Side chains at the interface of a minibinder and a DUF6957 protein

An arginine on one of the target's helices offers a binder both a positive charge and a long stem to lie against. The target is a DUF6957 domain-containing protein, and the site also includes nonpolar side chains and a pair of helical glutamates.

Target sequence: MSNIDVQDIIGPSAVMQGSSVELHEAIRITKERFPGQSFCVVEDWVWLDLDAPDLITEELASEGQQPVMLLVFNALYDSSSSANHHWFRSTPLVEFNDGMFFLTAYKLYVLLGPGRRKTMSLSAVVRLF

Starting minibinder, 63 residues: GILAVEFEDGNYVIYLKLKGIFVWARIHKDSNEPTFYEEHFTKEEVKEIKKIIRDKARELNAQ

All structures and outcomes here are computed from models of the interface, and none is measured. Each variant is made from and compared with the best design so far, called the parent. Edits always refer to the binder.

What does K17R + R26P do? Binder Lys17 forms salt bridges with target Glu59 and Glu63, and binder Arg26 lies against target Val126 and Arg127.

Prediction: The variant ranks lower, with no reliable pose. Arginine keeps the charge at 17, while proline removes a backbone hydrogen-bond donor from a strand, so R26P is the likelier cause, though it is not isolated here.

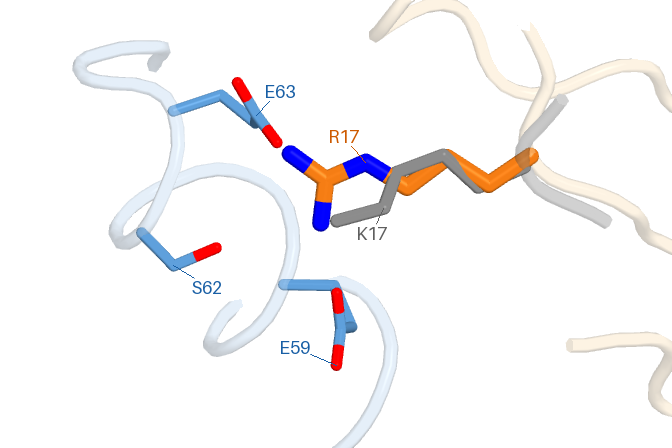
K17R laid onto the parent's pose near target Glu59 and Glu63, with the old side chain gray, the new one orange and target residues blue. Each close-up shows one of several predicted models, with close polar atoms joined by dashes; the text follows the consensus of the predictions, so the two can differ.

How does W24F + Y37D fare? Binder Trp24, on the third strand, touches target Leu50, Met69, Pro92, Leu122 and Val126. Binder Tyr37, in a loop, meets target Phe88, Arg89 and Phe129 and hydrogen-bonds to the Arg89 backbone.

Prediction: It is predicted to bind far better and becomes the parent. Phe24 keeps the tryptophan's partners except Leu50, Asp37 touches only Arg89, and binder Arg26 loses its packing against target Val126. The smaller ring may fit the nonpolar patch more easily, and aspartate may suit the nearby arginine, but the credit cannot be divided.

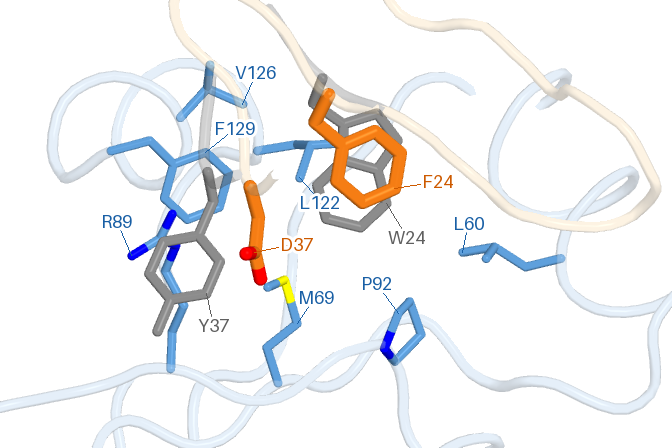
W24F + Y37D with target Met69, Arg89, Pro92, Leu122 and Val126.

What follows from L3D? Binder Leu3, on the first strand, rests against target Ile56 and Glu59.

Prediction: This is a large predicted loss, and the binder's placement becomes uncertain. Aspartate probably covers Ile56 poorly and repels Glu59.

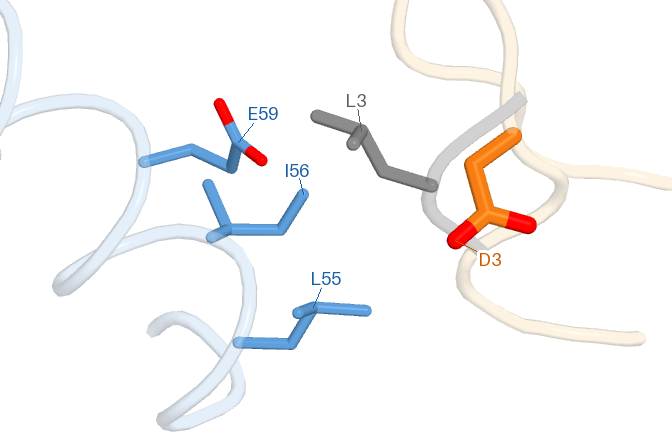
L3D beside target Leu55, Ile56 and Glu59.

What about I21L + F36E? Binder Ile21 touches target Tyr106, while the binder's loop residue Phe36 has no consistent target partner.

Prediction: The variant ranks far lower and lacks a dependable pose. The contacts do not explain this, although Phe36 might support the binder's own fold.

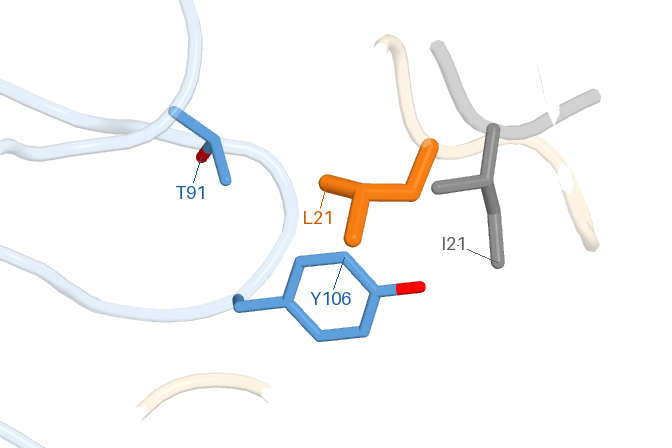
I21L near target Thr91 and Tyr106.

How does F22V + D37K compare? Binder Phe22 lies across target Glu59, Leu60, Glu63 and Gln65, and binder Asp37 touches target Arg89.

Prediction: It is predicted to bind much more weakly, with no clear docking arrangement. Valine may be too short to replace the ring, lysine may repel Arg89, or both.

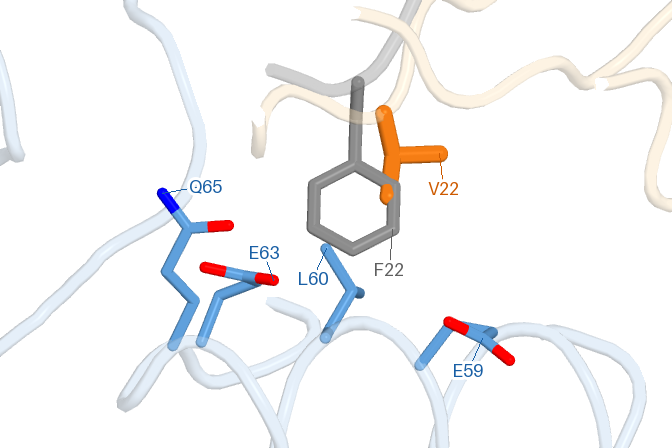
F22V with target Glu59, Leu60, Glu63 and Gln65.

What is the effect of H40L? Binder His40, in a loop, contacts target Thr91 and Tyr106.

Prediction: The edit is computed to be unfavorable. Leu40 touches the same residues, so the contacts leave the reason open. Histidine's polar ring may better suit these hydroxyl-bearing neighbors.

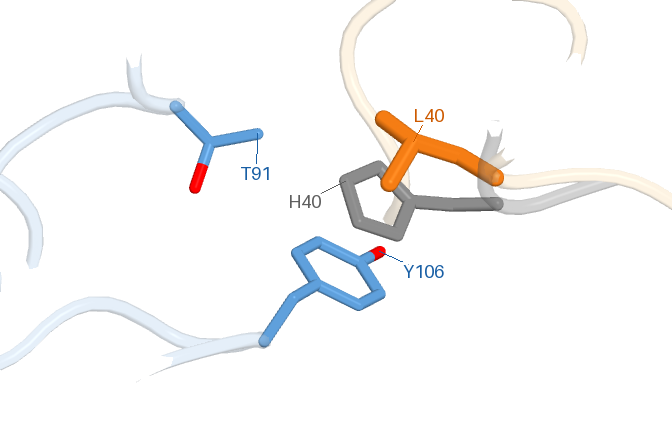
H40L beside target Thr91 and Tyr106.

What happens with L3R, which puts a positive charge where binder Leu3 meets target Ile56 and Glu59?

Prediction: It is predicted to bind far worse and cannot be placed with confidence. Since either charge is costly here, nonpolar contact with Ile56 probably matters more than pairing with Glu59.

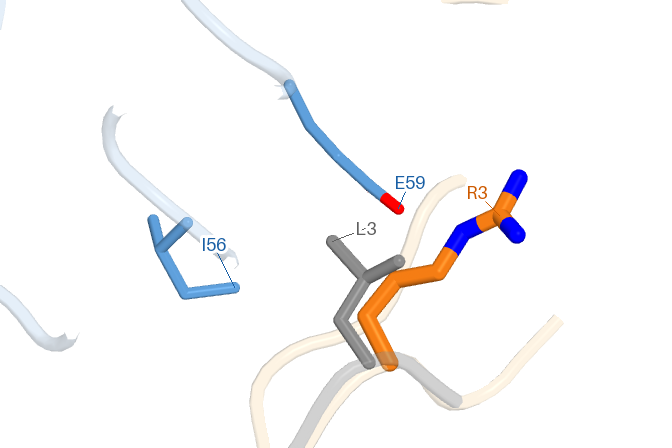
L3R near target Ile56 and Glu59.

Where does F24I rank? Binder Phe24 sits among target Met69, Pro92, Leu122 and Val126.

Prediction: It ranks far lower, with its pose unresolved. Isoleucine is also nonpolar, but its short, branched shape probably cannot fill the space as a flat ring does.

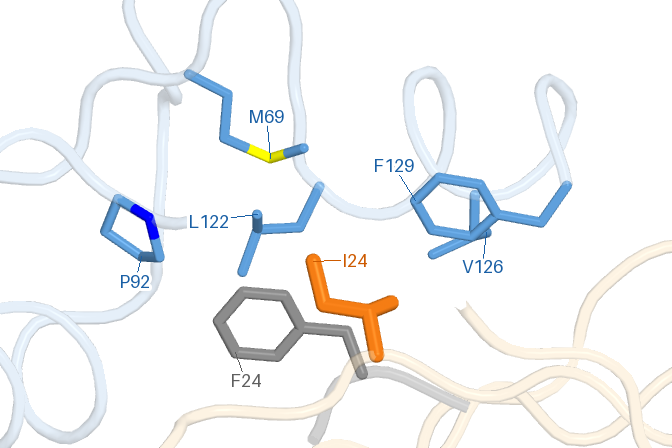
F24I among target Met69, Pro92, Leu122 and Val126.

What of F24Y, which adds a hydroxyl to the binder ring touching that same patch?

Prediction: The result is a large predicted loss, without a trustworthy pose. The hydroxyl may crowd the patch or be buried without a hydrogen-bond partner.

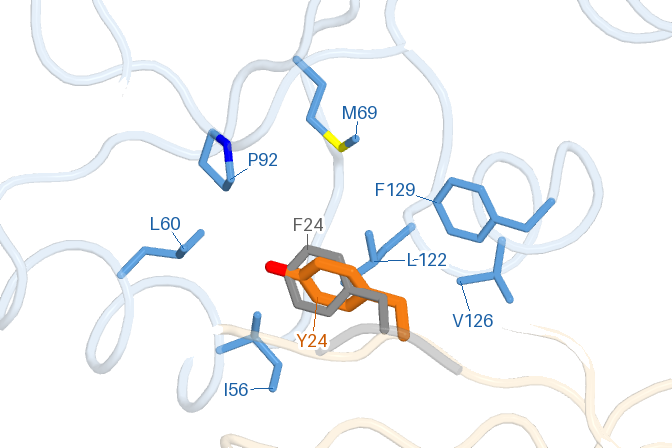
F24Y with target Leu60, Met69, Pro92, Leu122 and Val126.

How does F24K fare, with a flexible, charged chain replacing the ring between target Met69, Pro92, Leu122 and Val126?

Prediction: It is computed to be strongly unfavorable, and no convincing complex emerges. Burying a charge among nonpolar residues is the likely cost.

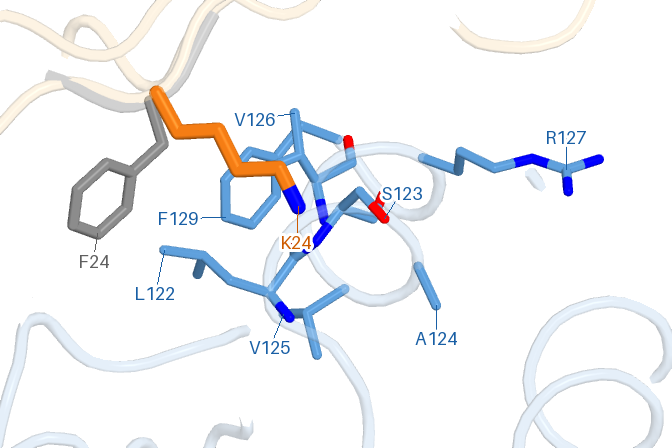
F24K laid onto the parent's pose near target Leu122, Val126 and Phe129.

What does L3N + F24Y do? Binder Leu3 contacts target Ile56 and Glu59, and binder Phe24 occupies the patch around target Met69.

Prediction: The pair is predicted to bind far worse, and its position is uncertain. F24Y is already a large loss alone, so the effect of Asn3 cannot be read from this variant.

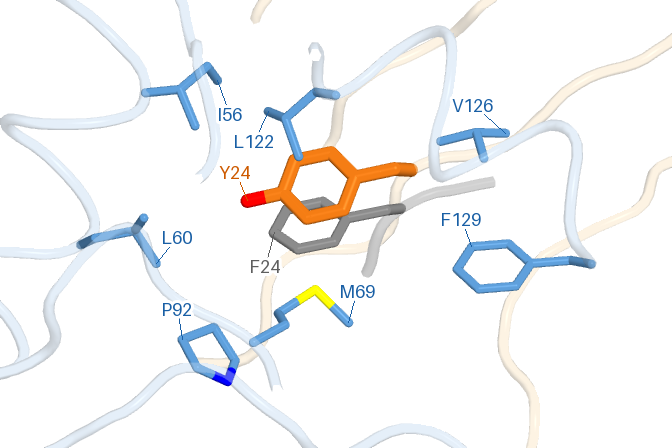
F24Y near target Ile56, Met69, Pro92 and Val126.

What comes of E8K? Binder Glu8, on the first strand, forms a salt bridge with target Arg127.

Prediction: The variant is predicted to bind more tightly and becomes the parent. Lys8 lies against Arg127 despite their like charges. Binder Glu6 gains a hydrogen bond to target Ser123, and binder Val13 gains contact with Ser123 and Arg127, while binder Asp37 leaves target Arg89. A closer fit along this helix may outweigh the repulsion.

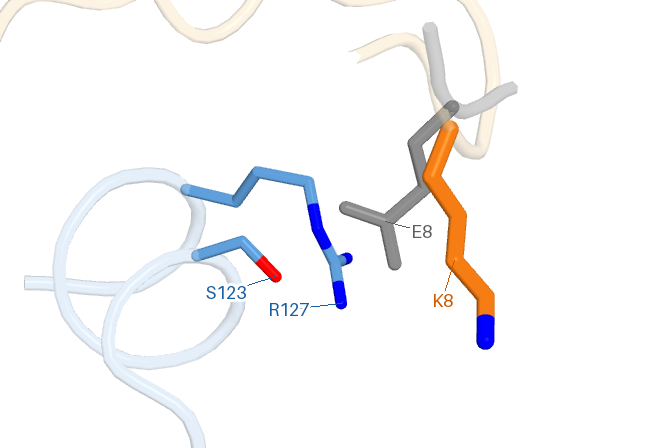
E8K beside target Ser123 and Arg127.

What does R26P do alone? In this parent, binder Arg26 rests on target Val126 and Arg127 and hydrogen-bonds to their backbone.

Prediction: It ranks far lower, with no settled pose. Proline cannot donate those hydrogen bonds and probably distorts the third strand too.

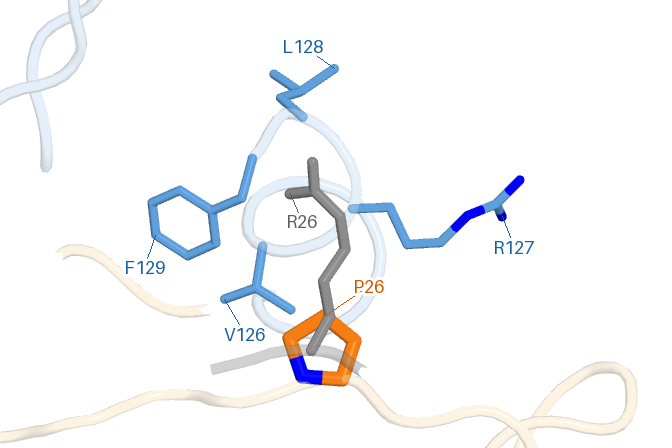
R26P with target Val126, Arg127, Leu128 and Phe129.

How does E6Q + K8W compare? Binder Glu6 hydrogen-bonds to target Ser123, and binder Lys8 lies against target Arg127.

Prediction: It ranks about the same, and the parent stays. Trp8 keeps contact with Arg127, while Gln6 only grazes Ser123. Binder Asp37 gains a salt bridge to target Arg89, which also hydrogen-bonds to the backbone of binder Phe24. Meanwhile, binder Asp9 loses its salt bridge to Arg127, and binder Val13 and Tyr15 lose their links to Ser123. These changes plausibly cancel.

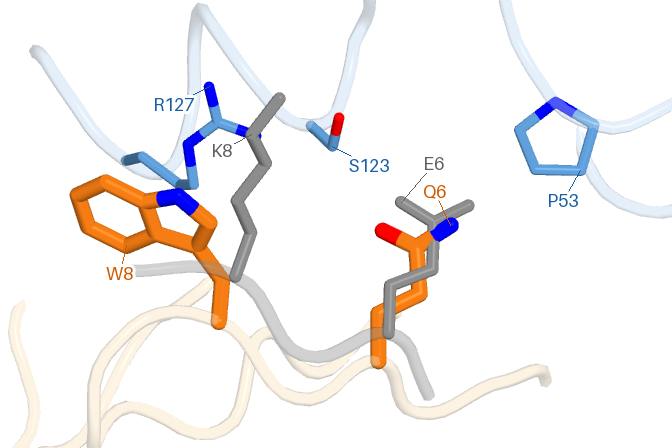
E6Q + K8W with target Pro53, Ser123 and Arg127.

What follows from F22W + R26I? Binder Phe22 covers target Glu59, Leu60, Glu63 and Gln65, and binder Arg26 bonds to the backbone of target Val126 and Arg127.

Prediction: The pair is computed to be highly unfavorable, leaving the pose in doubt. Tryptophan may be too bulky, and isoleucine's side chain cannot hydrogen-bond. Either could be responsible.

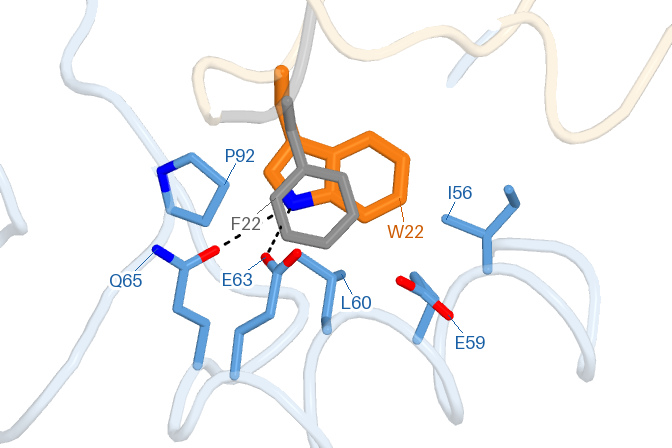
F22W near target Glu59, Leu60, Glu63 and Gln65.

What about K8Y + V13R? Binder Lys8 touches target Arg127, and binder Val13, on the second strand, meets target Ser123, Val126 and Arg127.

Prediction: It is predicted to bind much more weakly and has no reliable placement. Position 8 accepts tryptophan alongside E6Q, so suspicion falls on Arg13, a long, charged residue in a close-fitting spot, though it is not tested alone.

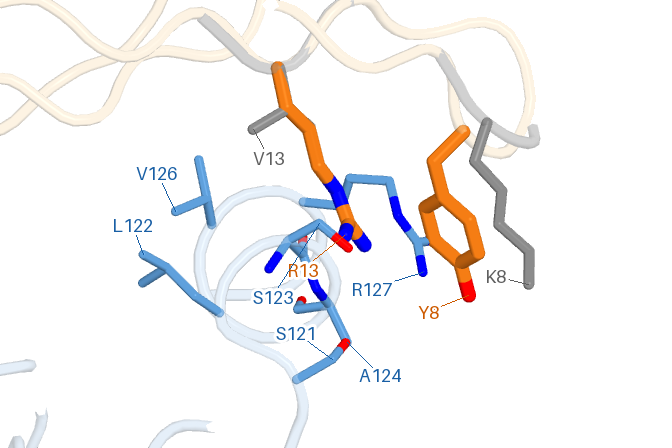
K8Y + V13R laid onto the parent's pose near target Ser123, Val126 and Arg127.

Where does F22K + R26A rank? Binder Phe22 spans target Glu59, Leu60, Glu63 and Gln65, while binder Arg26 engages target Val126 and Arg127.

Prediction: It ranks far lower. Lys22 still touches Glu59 and Leu60, and forms a salt bridge with Glu63 and a hydrogen bond with Gln65. Ala26 hardly reaches its partners, binder Leu3 loses Glu59, and binder Glu6 loses its bond to target Ser123. The new polar contacts apparently cannot repay the combined loss of ring and arginine.

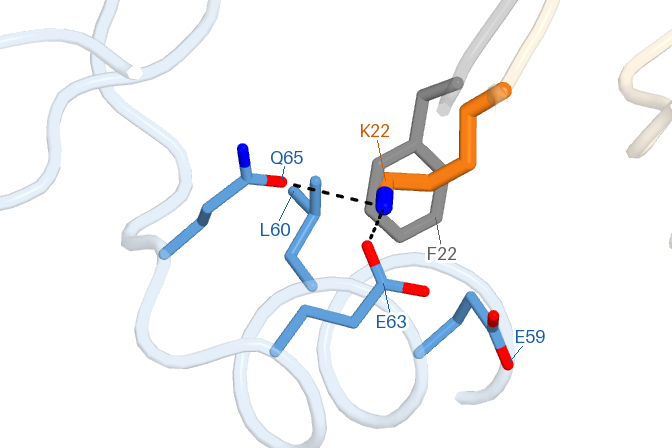
F22K with target Glu59, Leu60, Glu63 and Gln65.

What is the effect of I21K? Binder Ile21, on the third strand, rests against target Tyr106.

Prediction: This is a predicted gain, and the edit is kept. Lys21 only brushes Tyr106, so the contacts do not explain the result. Lysine may simply suit a partly exposed position.

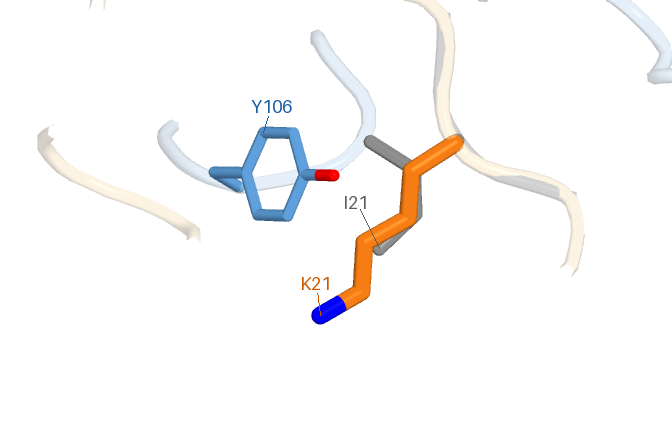
I21K beside target Tyr106.

The best design overall carries E8K + I21K + W24F + Y37D. It is predicted to bind far better than the start, with a confidently modelled interface.

Final sequence: GILAVEFKDGNYVIYLKLKGKFVFARIHKDSNEPTFDEEHFTKEEVKEIKKIIRDKARELNAQ

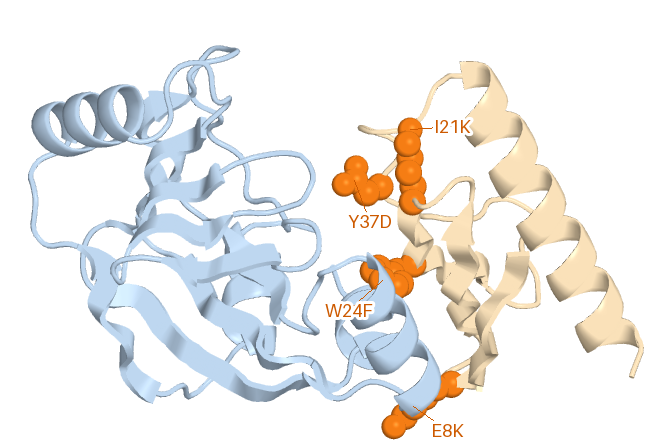
The final complex, with the target pale blue, the binder pale orange and side chains that differ from the start as orange spheres.

The predictions favor a binder whose strands present well-fitted nonpolar side chains: Phe24 against target Met69, Pro92, Leu122 and Val126, Phe22 across target Leu60 and its neighbors, Leu3 and Tyr15 on target Ile56, and a compact Val13 by target Val126. Around these, binder Arg26 bonds to the backbone of target Val126 and Arg127, binder Lys17 pairs with target Glu59 and Glu63, and binder Glu6 and Asp9 reach target Ser123 and Arg127 respectively.

In the binder, they also favor lysine over glutamate at 8, lysine over isoleucine at 21, and histidine over leucine at 40. They disfavor either charge at 3, proline at 26, and isoleucine, tyrosine or lysine at 24. Replacing Phe22 or putting arginine at 13 also looks costly, although that evidence comes only from paired edits.